Interviewer: The target is an MSCRAMM family protein from Latilactobacillus curvatus, possibly a single domain: MNIDEDIHFNYQQQAGNIEVNVMDSDTQAKLAGVKMAIASVKTPSQKRTTTTDADGVAHWSDLAVGQYKLTVEEMLPNYVVNGLSEQLMNVNNGETAQLMLTARRQTGAFQIHSTSESGRMIPNVSYQVDALDGSPQRTVQTNEAGVAALTGLNEAVYG

The starting nanobody, numbered sequentially, is: QVQLVETGGGLVQAGGSLRLSCAASGRTFSIFAMAWFRQAPGTEREFVALINWKGNTNYADSVKGRFVISRDNDKNMAYLQMNSLKSEDTAIYYCGASQNYAFNYNRGNYEIDYWGQGTQVTVSS

A model of the two together, with the target as the first chain:
Amino acid sequence: MNIDEDIHFNYQQQAGNIEVNVMDSDTQAKLAGVKMAIASVKTPSQKRTTTTDADGVAHWSDLAVGQYKLTVEEMLPNYVVNGLSEQLMNVNNGETAQLMLTARRQTGAFQIHSTSESGRMIPNVSYQVDALDGSPQRTVQTNEAGVAALTGLNEAVYG
Amino acid sequence: QVQLVETGGGLVQAGGSLRLSCAASGRTFSIFAMAWFRQAPGTEREFVALINWKGNTNYADSVKGRFVISRDNDKNMAYLQMNSLKSEDTAIYYCGASQNYAFNYNRGNYEIDYWGQGTQVTVSS
């Protein structure tokens, strides 16, 4: 029986990493809790999902060398990605591909139309608008046409 | 909004050097990838160099070793030092800024969100 002296192959690992930093483009706050996925272009159904940590960082390790598609699976409430929410990236052997992804708070405006059951406009009616995310309550009043406008709102679920 | 203004273009003899500057106005310069592109008459705008928010750089093969991109976040400036200039470098040079940039040492899909108006560089024999 031959006792084989261990032949240590120095395998060239064909693997790399991806690191994504996510920040608010207006405040530079690091955005934790953003759910993101990568998938190789060759096997697009095999997603790897992670969520940004407290430093706003998502990391994937031990990725086969090749091209990947990065997607934002779930952004924070009231945020939209600046530009494209999907990105193509190349992973090179032994390297970390790095991406800065920025987002902004979505501010919106809408109009509240106050009408009677017969469709008549009802001017000067005050409405209180509450955001479900705990943002301060706002009060608006309809004008002479029965219209009230709200501006500068975060896009939140309003009840 | 970000406004980008390029300066430093001009006429230079082949073999000479120029330094282009890109002044950015607005907030959040430090989170952008900054890039230089160029366009000769009758051609499409082509990538020259990029520096990401961590200071990592990437260059087109045609300028590698001759051009150096840099940034000064305190002054909201990006620079392109162009050395050993050739007549083929004659073009309008544009500064660009990207908020969603993937950097992995290739010339992948750079999305430029803001462009400057460009500065002419002419290299004479």
């Amino acid at each position: 029986m031959n006792i084989d002296e261990d032949i240590h192959f120095n395998y060239q690992q064909q693997a790399g990493n991806i690191e994504v930093n996510v920040m608010d483009s207006d405040t530079q706050a690091k955005l934790a809790g953003v759910k993101m996925a990568i998938a190789s272009v060759k096997t697009p159904s095999q997603k790897r999902t992670t969520t940004t940590d407290a430093d706003g960082v998502a990391h994937w390790s031990d990725l086969a060398v090749g091209q990947y598609k990065l997607t934002v699976e779930e952004m924070l409430p009231n945020y939209v990605v600046n530009g494209l929410s999907e990105q193509l990236m190349n992973v090179n052997n032994g390297e970390t591909a790095q991406l800065m992804l920025t987002a902004r708070r979505q501010t919106g405006a809408f109009q509240i139309h106050s009408t009677s059951e017969s469709g008549r406009m009802i001017p000067n009616v005050s409405y209180q608008v509450d955001a479900l995310d705990g943002s301060p309550q706002r009060t608006v009043q309809t004008n002479e046409a029965g219209v009230a406008a709200l501006t500068g709102l975060n896009e939140a679920v309003y009840g | 909004q970000v406004q980008l203004v390029e300066t430093g273009g001009g006429l230079v003899q082949a073999g000479g050097s120029l330094r282009l500057s890109c002044a950015a106005s607005g907030r959040t310069f430090s989170i952008f990838a900054m890039a230089w592109f160029r366009q000769a008459p009758g051609t499409e705008r082509e990538f020259v160099a990029l520096i990401n928010w961590k200071g990592n750089t990437n260059y087109a093969d045609s300028v590698k070793g001759r051009f150096v991109i840099s940034r000064d976040n305190d002054k909201n400036m990006a620079y392109l030092q162009m050395n050993s200039l050739k007549s083929e470098d004659t073009a309008i040079y544009y500064c660009g800024a990207s908020q969603n940039y993937a950097f992995n040492y290739n010339r992948g899909n750079y999305e430029i969100d803001y462009w400057g108006q460009g500065t002419q560089v002419t290299v004479s024999s």

Where do they meet?

Designer: Binder Y101 and F103, in CDR3, pair backbone to backbone with target strand residues M100 and Q98. In CDR2, W53 rests on target N21 and M100, and K54 forms a salt bridge with target E19. CDR1 touches the loop around target D26. All structures and binding outcomes here are computed, not measured.

Interviewer: Our reference is the best design so far. Does binder mutation Y101D gain or lose affinity against it?

Designer: It is predicted to lose affinity. Tyrosine bonds to target M100 through its backbone, while the aspartate variant has no reliable pose. A charge may sit poorly beside that nonpolar methionine.

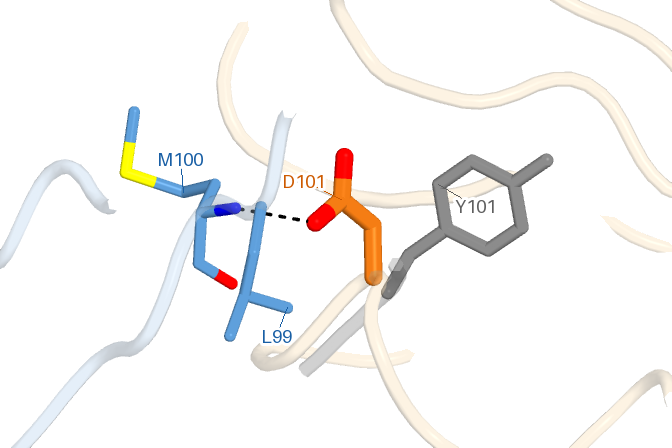
Y101D near target L99 and M100, with the old side chain gray, the new one orange and target residues blue. Only one of the repeated predictions is pictured each time, with dashes for its possible hydrogen bonds; the text follows the consensus of the predictions, so the two can differ.

Interviewer: Is Y101F/N104R beneficial?

Designer: No, it is predicted to be detrimental. Binder N104 lies against target N90 and bonds to its backbone. With arginine there and the hydroxyl gone from 101, the docking is uncertain, and neither mutation can be singled out.

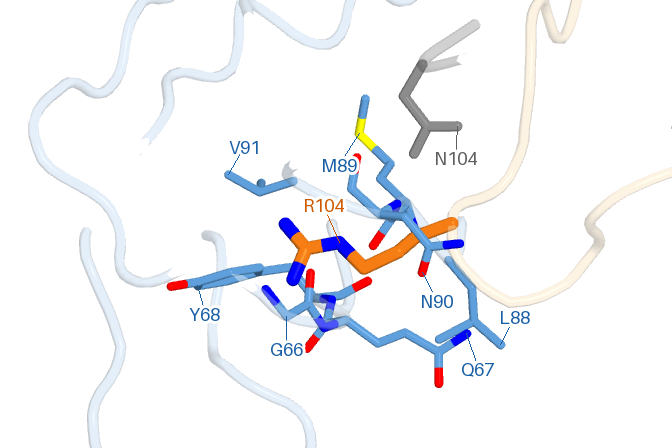
N104R laid onto the earlier pose, near target M89, N90 and V91.

Interviewer: Explain how N100D affects affinity.

Designer: Predicted affinity falls. Binder N100 bonds to the backbone of target N82 and T102, and the variant finds no dependable placement. Aspartate's side chain cannot donate hydrogen bonds, which may matter in this design.

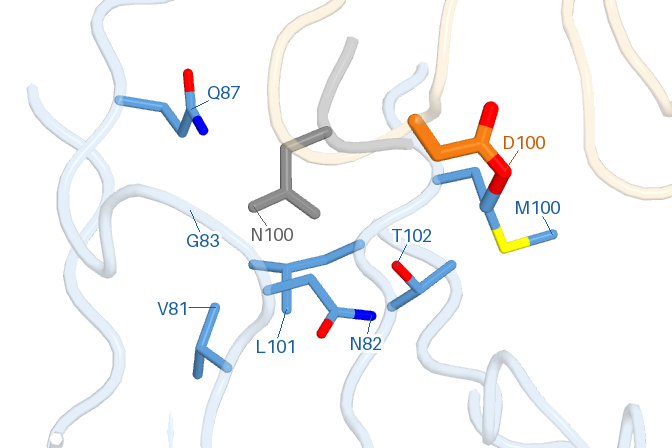
N100D near target N82, L101 and T102.

Interviewer: Does N104F bind more or less avidly?

Designer: Less avidly, by prediction. Phenylalanine cannot make asparagine's side-chain hydrogen bonds, and no convincing complex emerges. Its bulk may fit badly beside target N90.

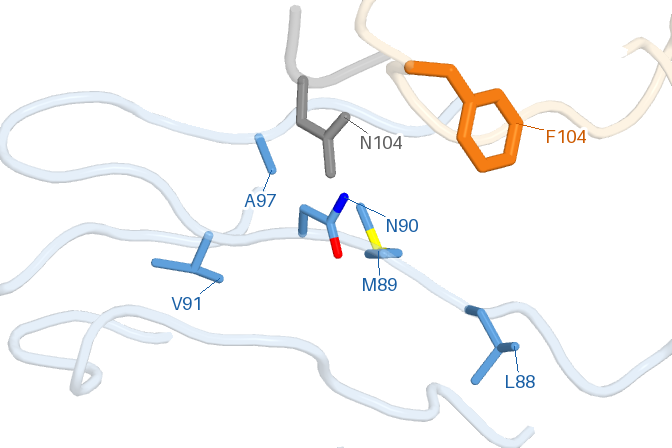
N104F laid onto the earlier pose, near target M89, N90 and A97.

Interviewer: Does N104D/G108S gain or lose affinity?

Designer: It gains predicted affinity and becomes the reference. Binder D104 gives up the bond to target N90, only grazing N90 and N92, while position 108 has no lasting contact before or after. Binder N52 gains a bond to target Q98, and binder Q99 loses one to target N82. These contacts don't clearly explain the gain.

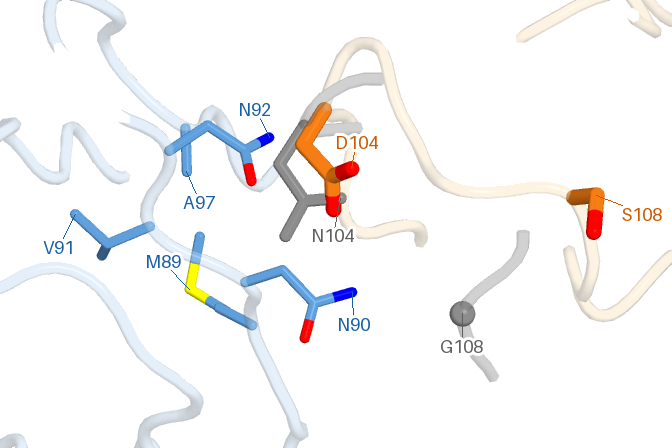
N104D/G108S, with target N90, N92 and A97.

Interviewer: Can Y101L/F103M be regarded as helpful?

Designer: No, it is computed to be harmful. The binder's two aromatic residues pair with the target strand, and Y101 now also leans on target M100. Replacing both leaves the pose unresolved, perhaps because the rings support that pairing.

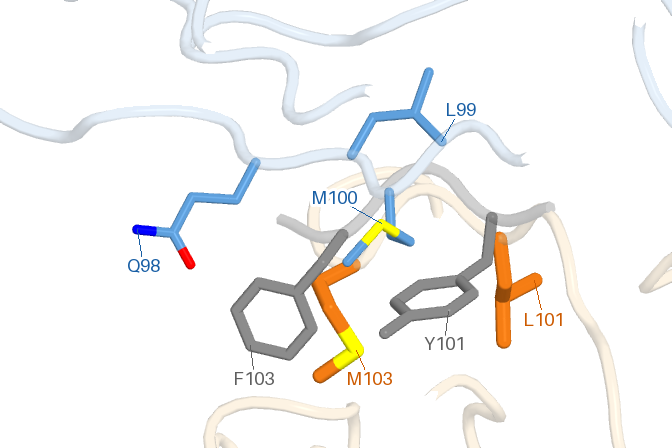
Y101L/F103M near target Q98, L99 and M100.

Interviewer: Explain what R27N/T28G does to affinity.

Designer: Predicted affinity rises, and both mutations carry forward. Binder N27 keeps arginine's bond to the backbone of target D26. Glycine only brushes target Q28, where threonine packed, and binder S30 loses its bond to that glutamine. Glycine might let CDR1 relax, but the contacts offer no explanation.

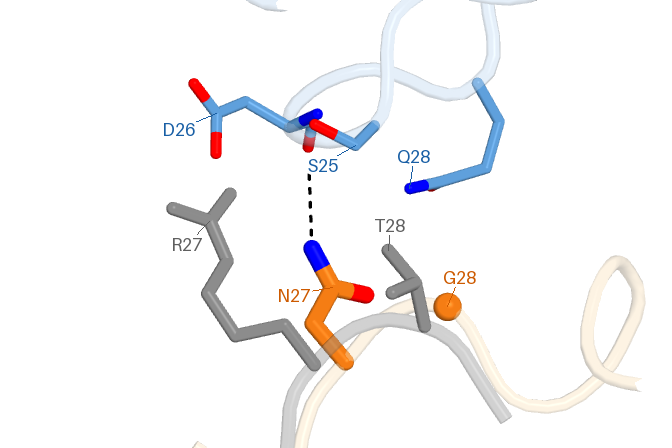
R27N/T28G beside target S25, D26 and Q28.

Interviewer: Is W53T more or less avid?

Designer: Far less avid, in the prediction. The binder's tryptophan spans target N21, Q98, L99 and M100, and with threonine no trustworthy pose remains. A small side chain presumably cannot cover that surface.

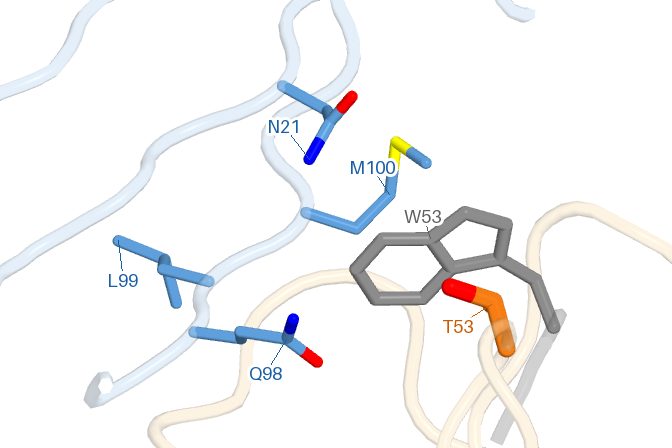
W53T near target N21, Q98, L99 and M100.

Interviewer: Does N52I lose or gain affinity?

Designer: It is predicted to gain, giving a new reference. Isoleucine packs against target Q98 where asparagine hydrogen-bonded. Binder N56 also loses its bond to that residue, while binder N100 settles against target N82. Nonpolar contact with the glutamine seems to serve better here than those bonds.

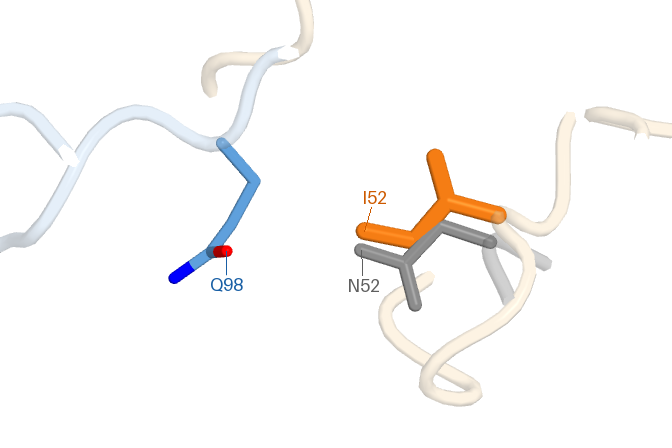
N52I beside target Q98.

Interviewer: Is N27H beneficial?

Designer: No, it is inconsequential for predicted binding, so asparagine stays. Histidine bonds to the backbone of target D26, as asparagine and arginine do, suggesting that this contact tolerates different side chains.

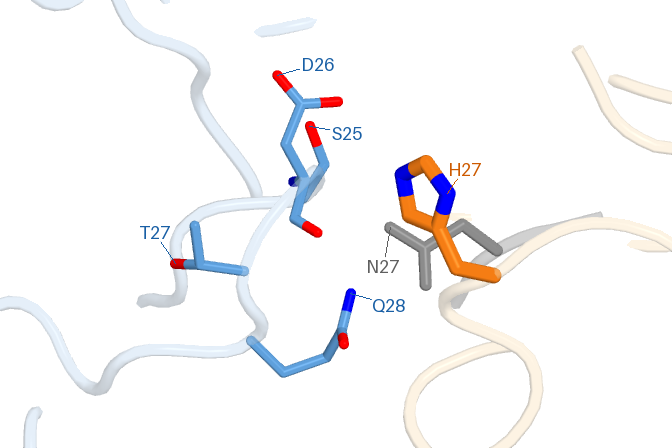
N27H beside target S25, D26 and Q28.

Interviewer: Explain whether Y101L/D104H gains or loses affinity.

Designer: It loses, by computation. Leucine keeps the backbone bond to target M100 but not tyrosine's packing, while histidine restores a bond to target N90. Binder W53 leaves target N21, and binder R107 releases the backbone of target L88. Lost packing may outweigh the new bond.

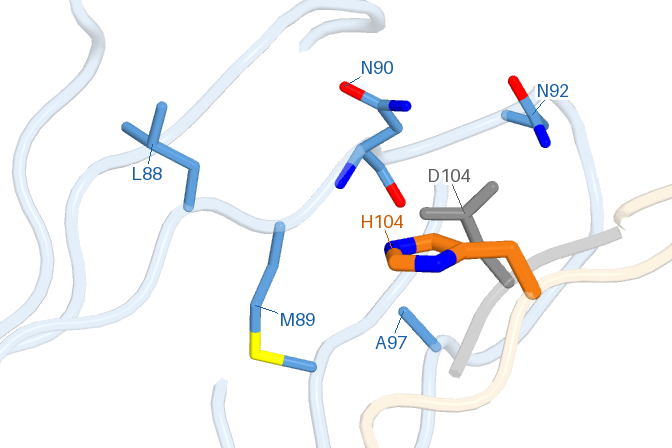
D104H near target L88, N90 and N92.

Interviewer: Does F103I bind less or more avidly?

Designer: Less avidly, the prediction says. Isoleucine keeps both the backbone bond and the packing with target Q98, and binder D104 even adds bonds to target N90 and N92. The contacts don't account for the loss, though the ring may help shape CDR3.

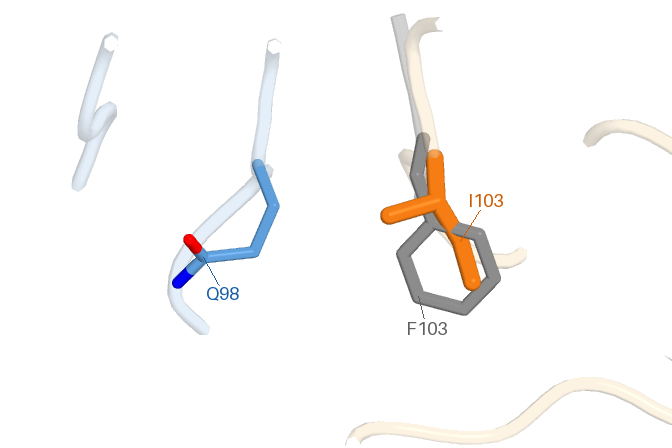
F103I beside target Q98.

Interviewer: Is affinity gained or lost with Y101M/R107I?

Designer: Predicted affinity is lost. Methionine only skims target Q98, L99 and M100, without tyrosine's backbone bond, and isoleucine drops arginine's bond to target L88. Binder W53 also shifts from target N21 to Q98. Either mutation could be responsible.

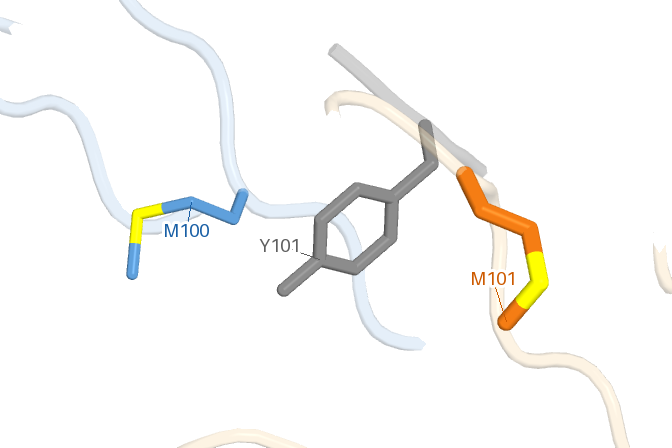
Y101M beside target M100.

Interviewer: Can the reversion D104N be regarded as beneficial?

Designer: No, predicted binding is about unchanged, and aspartate stays. Asparagine regains its bond and packing with target N90. Binder Y105 adds a bond to target E95, N109 replaces R107 in bonding to target L88, and binder N100 stops packing on target N82. The N90 bond therefore looks optional.

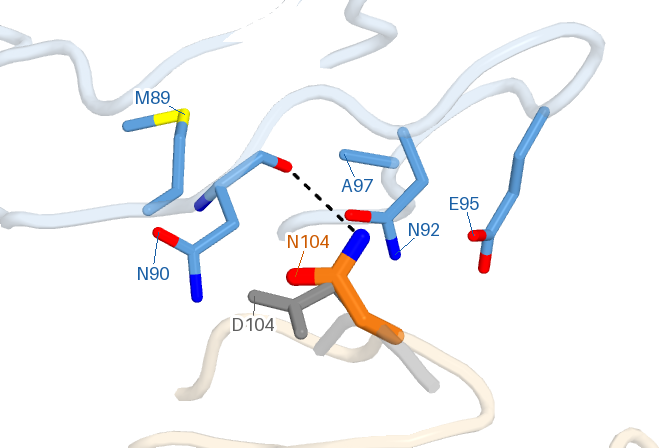
D104N near target N90, N92 and E95.

Interviewer: Explain the effect of G28T/N100D.

Designer: Predicted affinity is roughly conserved, and the reference stands. Threonine packs against target Q28 again, and binder S30 regains its bond there. Aspartate loses target N82 but holds target T102, to which binder Q99 also bonds. N100D alone was harmful earlier, so its cost apparently depends on the surrounding sequence.

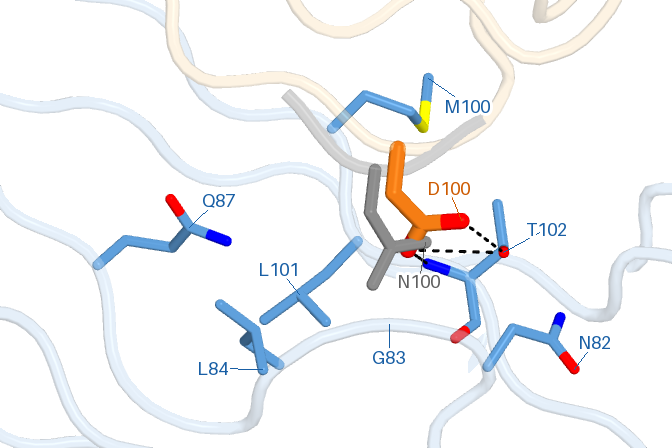
N100D near target N82 and T102.

Interviewer: Is A102V more or less avid?

Designer: More avid, as modelled, so it becomes the reference. Binder A102 touches target M89 and L99, whereas valine packs on M89 alone, and binder N100 loses its packing on target N82. A slightly larger nonpolar group may fit the methionine more snugly.

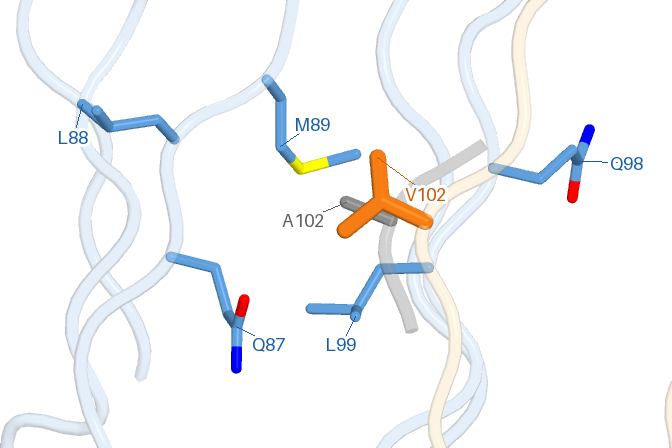
A102V near target M89 and L99.

Interviewer: Does V102Y/F103M gain or lose affinity?

Designer: It loses heavily in the prediction. Tyrosine reaches target M89 and L99 and bonds to the backbone of target N90. Methionine keeps the backbone pairing with target Q98 but loses the packing. Binder D104 and Y105 gain contacts, while N27 and N106 lose bonds to target D26 and N92. An oversized residue at 102, the missing ring at 103, or both could be responsible.

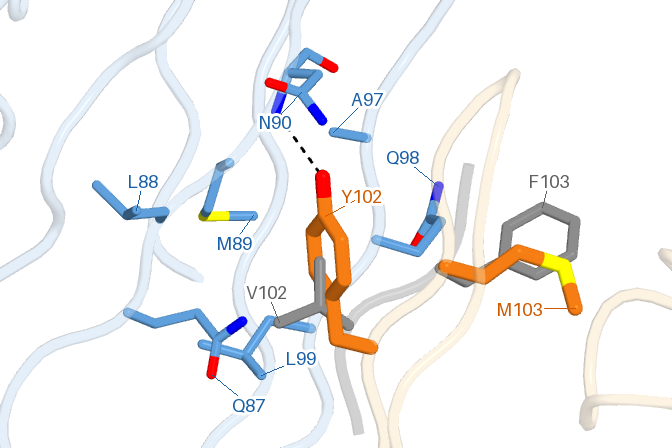
V102Y/F103M near target M89, N90, Q98 and L99.

Interviewer: Which design is best overall?

Designer: The one carrying R27N/T28G/N52I/A102V/N104D/G108S, with a confidently modelled interface and far better predicted binding than the start: QVQLVETGGGLVQAGGSLRLSCAASGNGFSIFAMAWFRQAPGTEREFVALIIWKGNTNYADSVKGRFVISRDNDKNMAYLQMNSLKSEDTAIYYCGASQNYVFDYNRSNYEIDYWGQGTQVTVSS

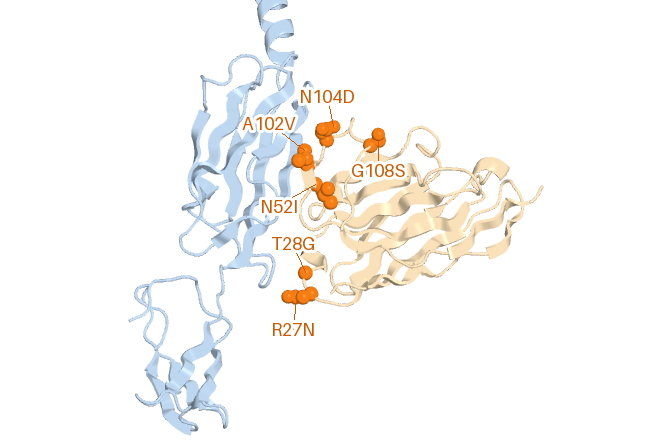
The final complex, target pale blue and binder pale orange, with side chains changed from the start as orange spheres.

Interviewer: What does this target want from a binder?

Designer: The predictions favor a CDR3 paired with the target strand at Q98 and M100, keeping binder Y101 and F103. Every variant replacing either fares worse, although most carry a second mutation. Between them, valine at 102 suits target M89, and binder N100 bonds to target N82 and T102.

In CDR2, they favor tryptophan at 53 over target N21 and M100, and isoleucine at 52 against target Q98. Binder K54 keeps its salt bridge to target E19, though no variant tests it. Binder position 27 accepts asparagine or histidine, and 104 aspartate or asparagine.

The predictions argue against shrinking binder W53, putting aspartate at 101 or placing bulky residues at 104. They also caution against chasing hydrogen bonds, since several variants add them and still lose predicted affinity.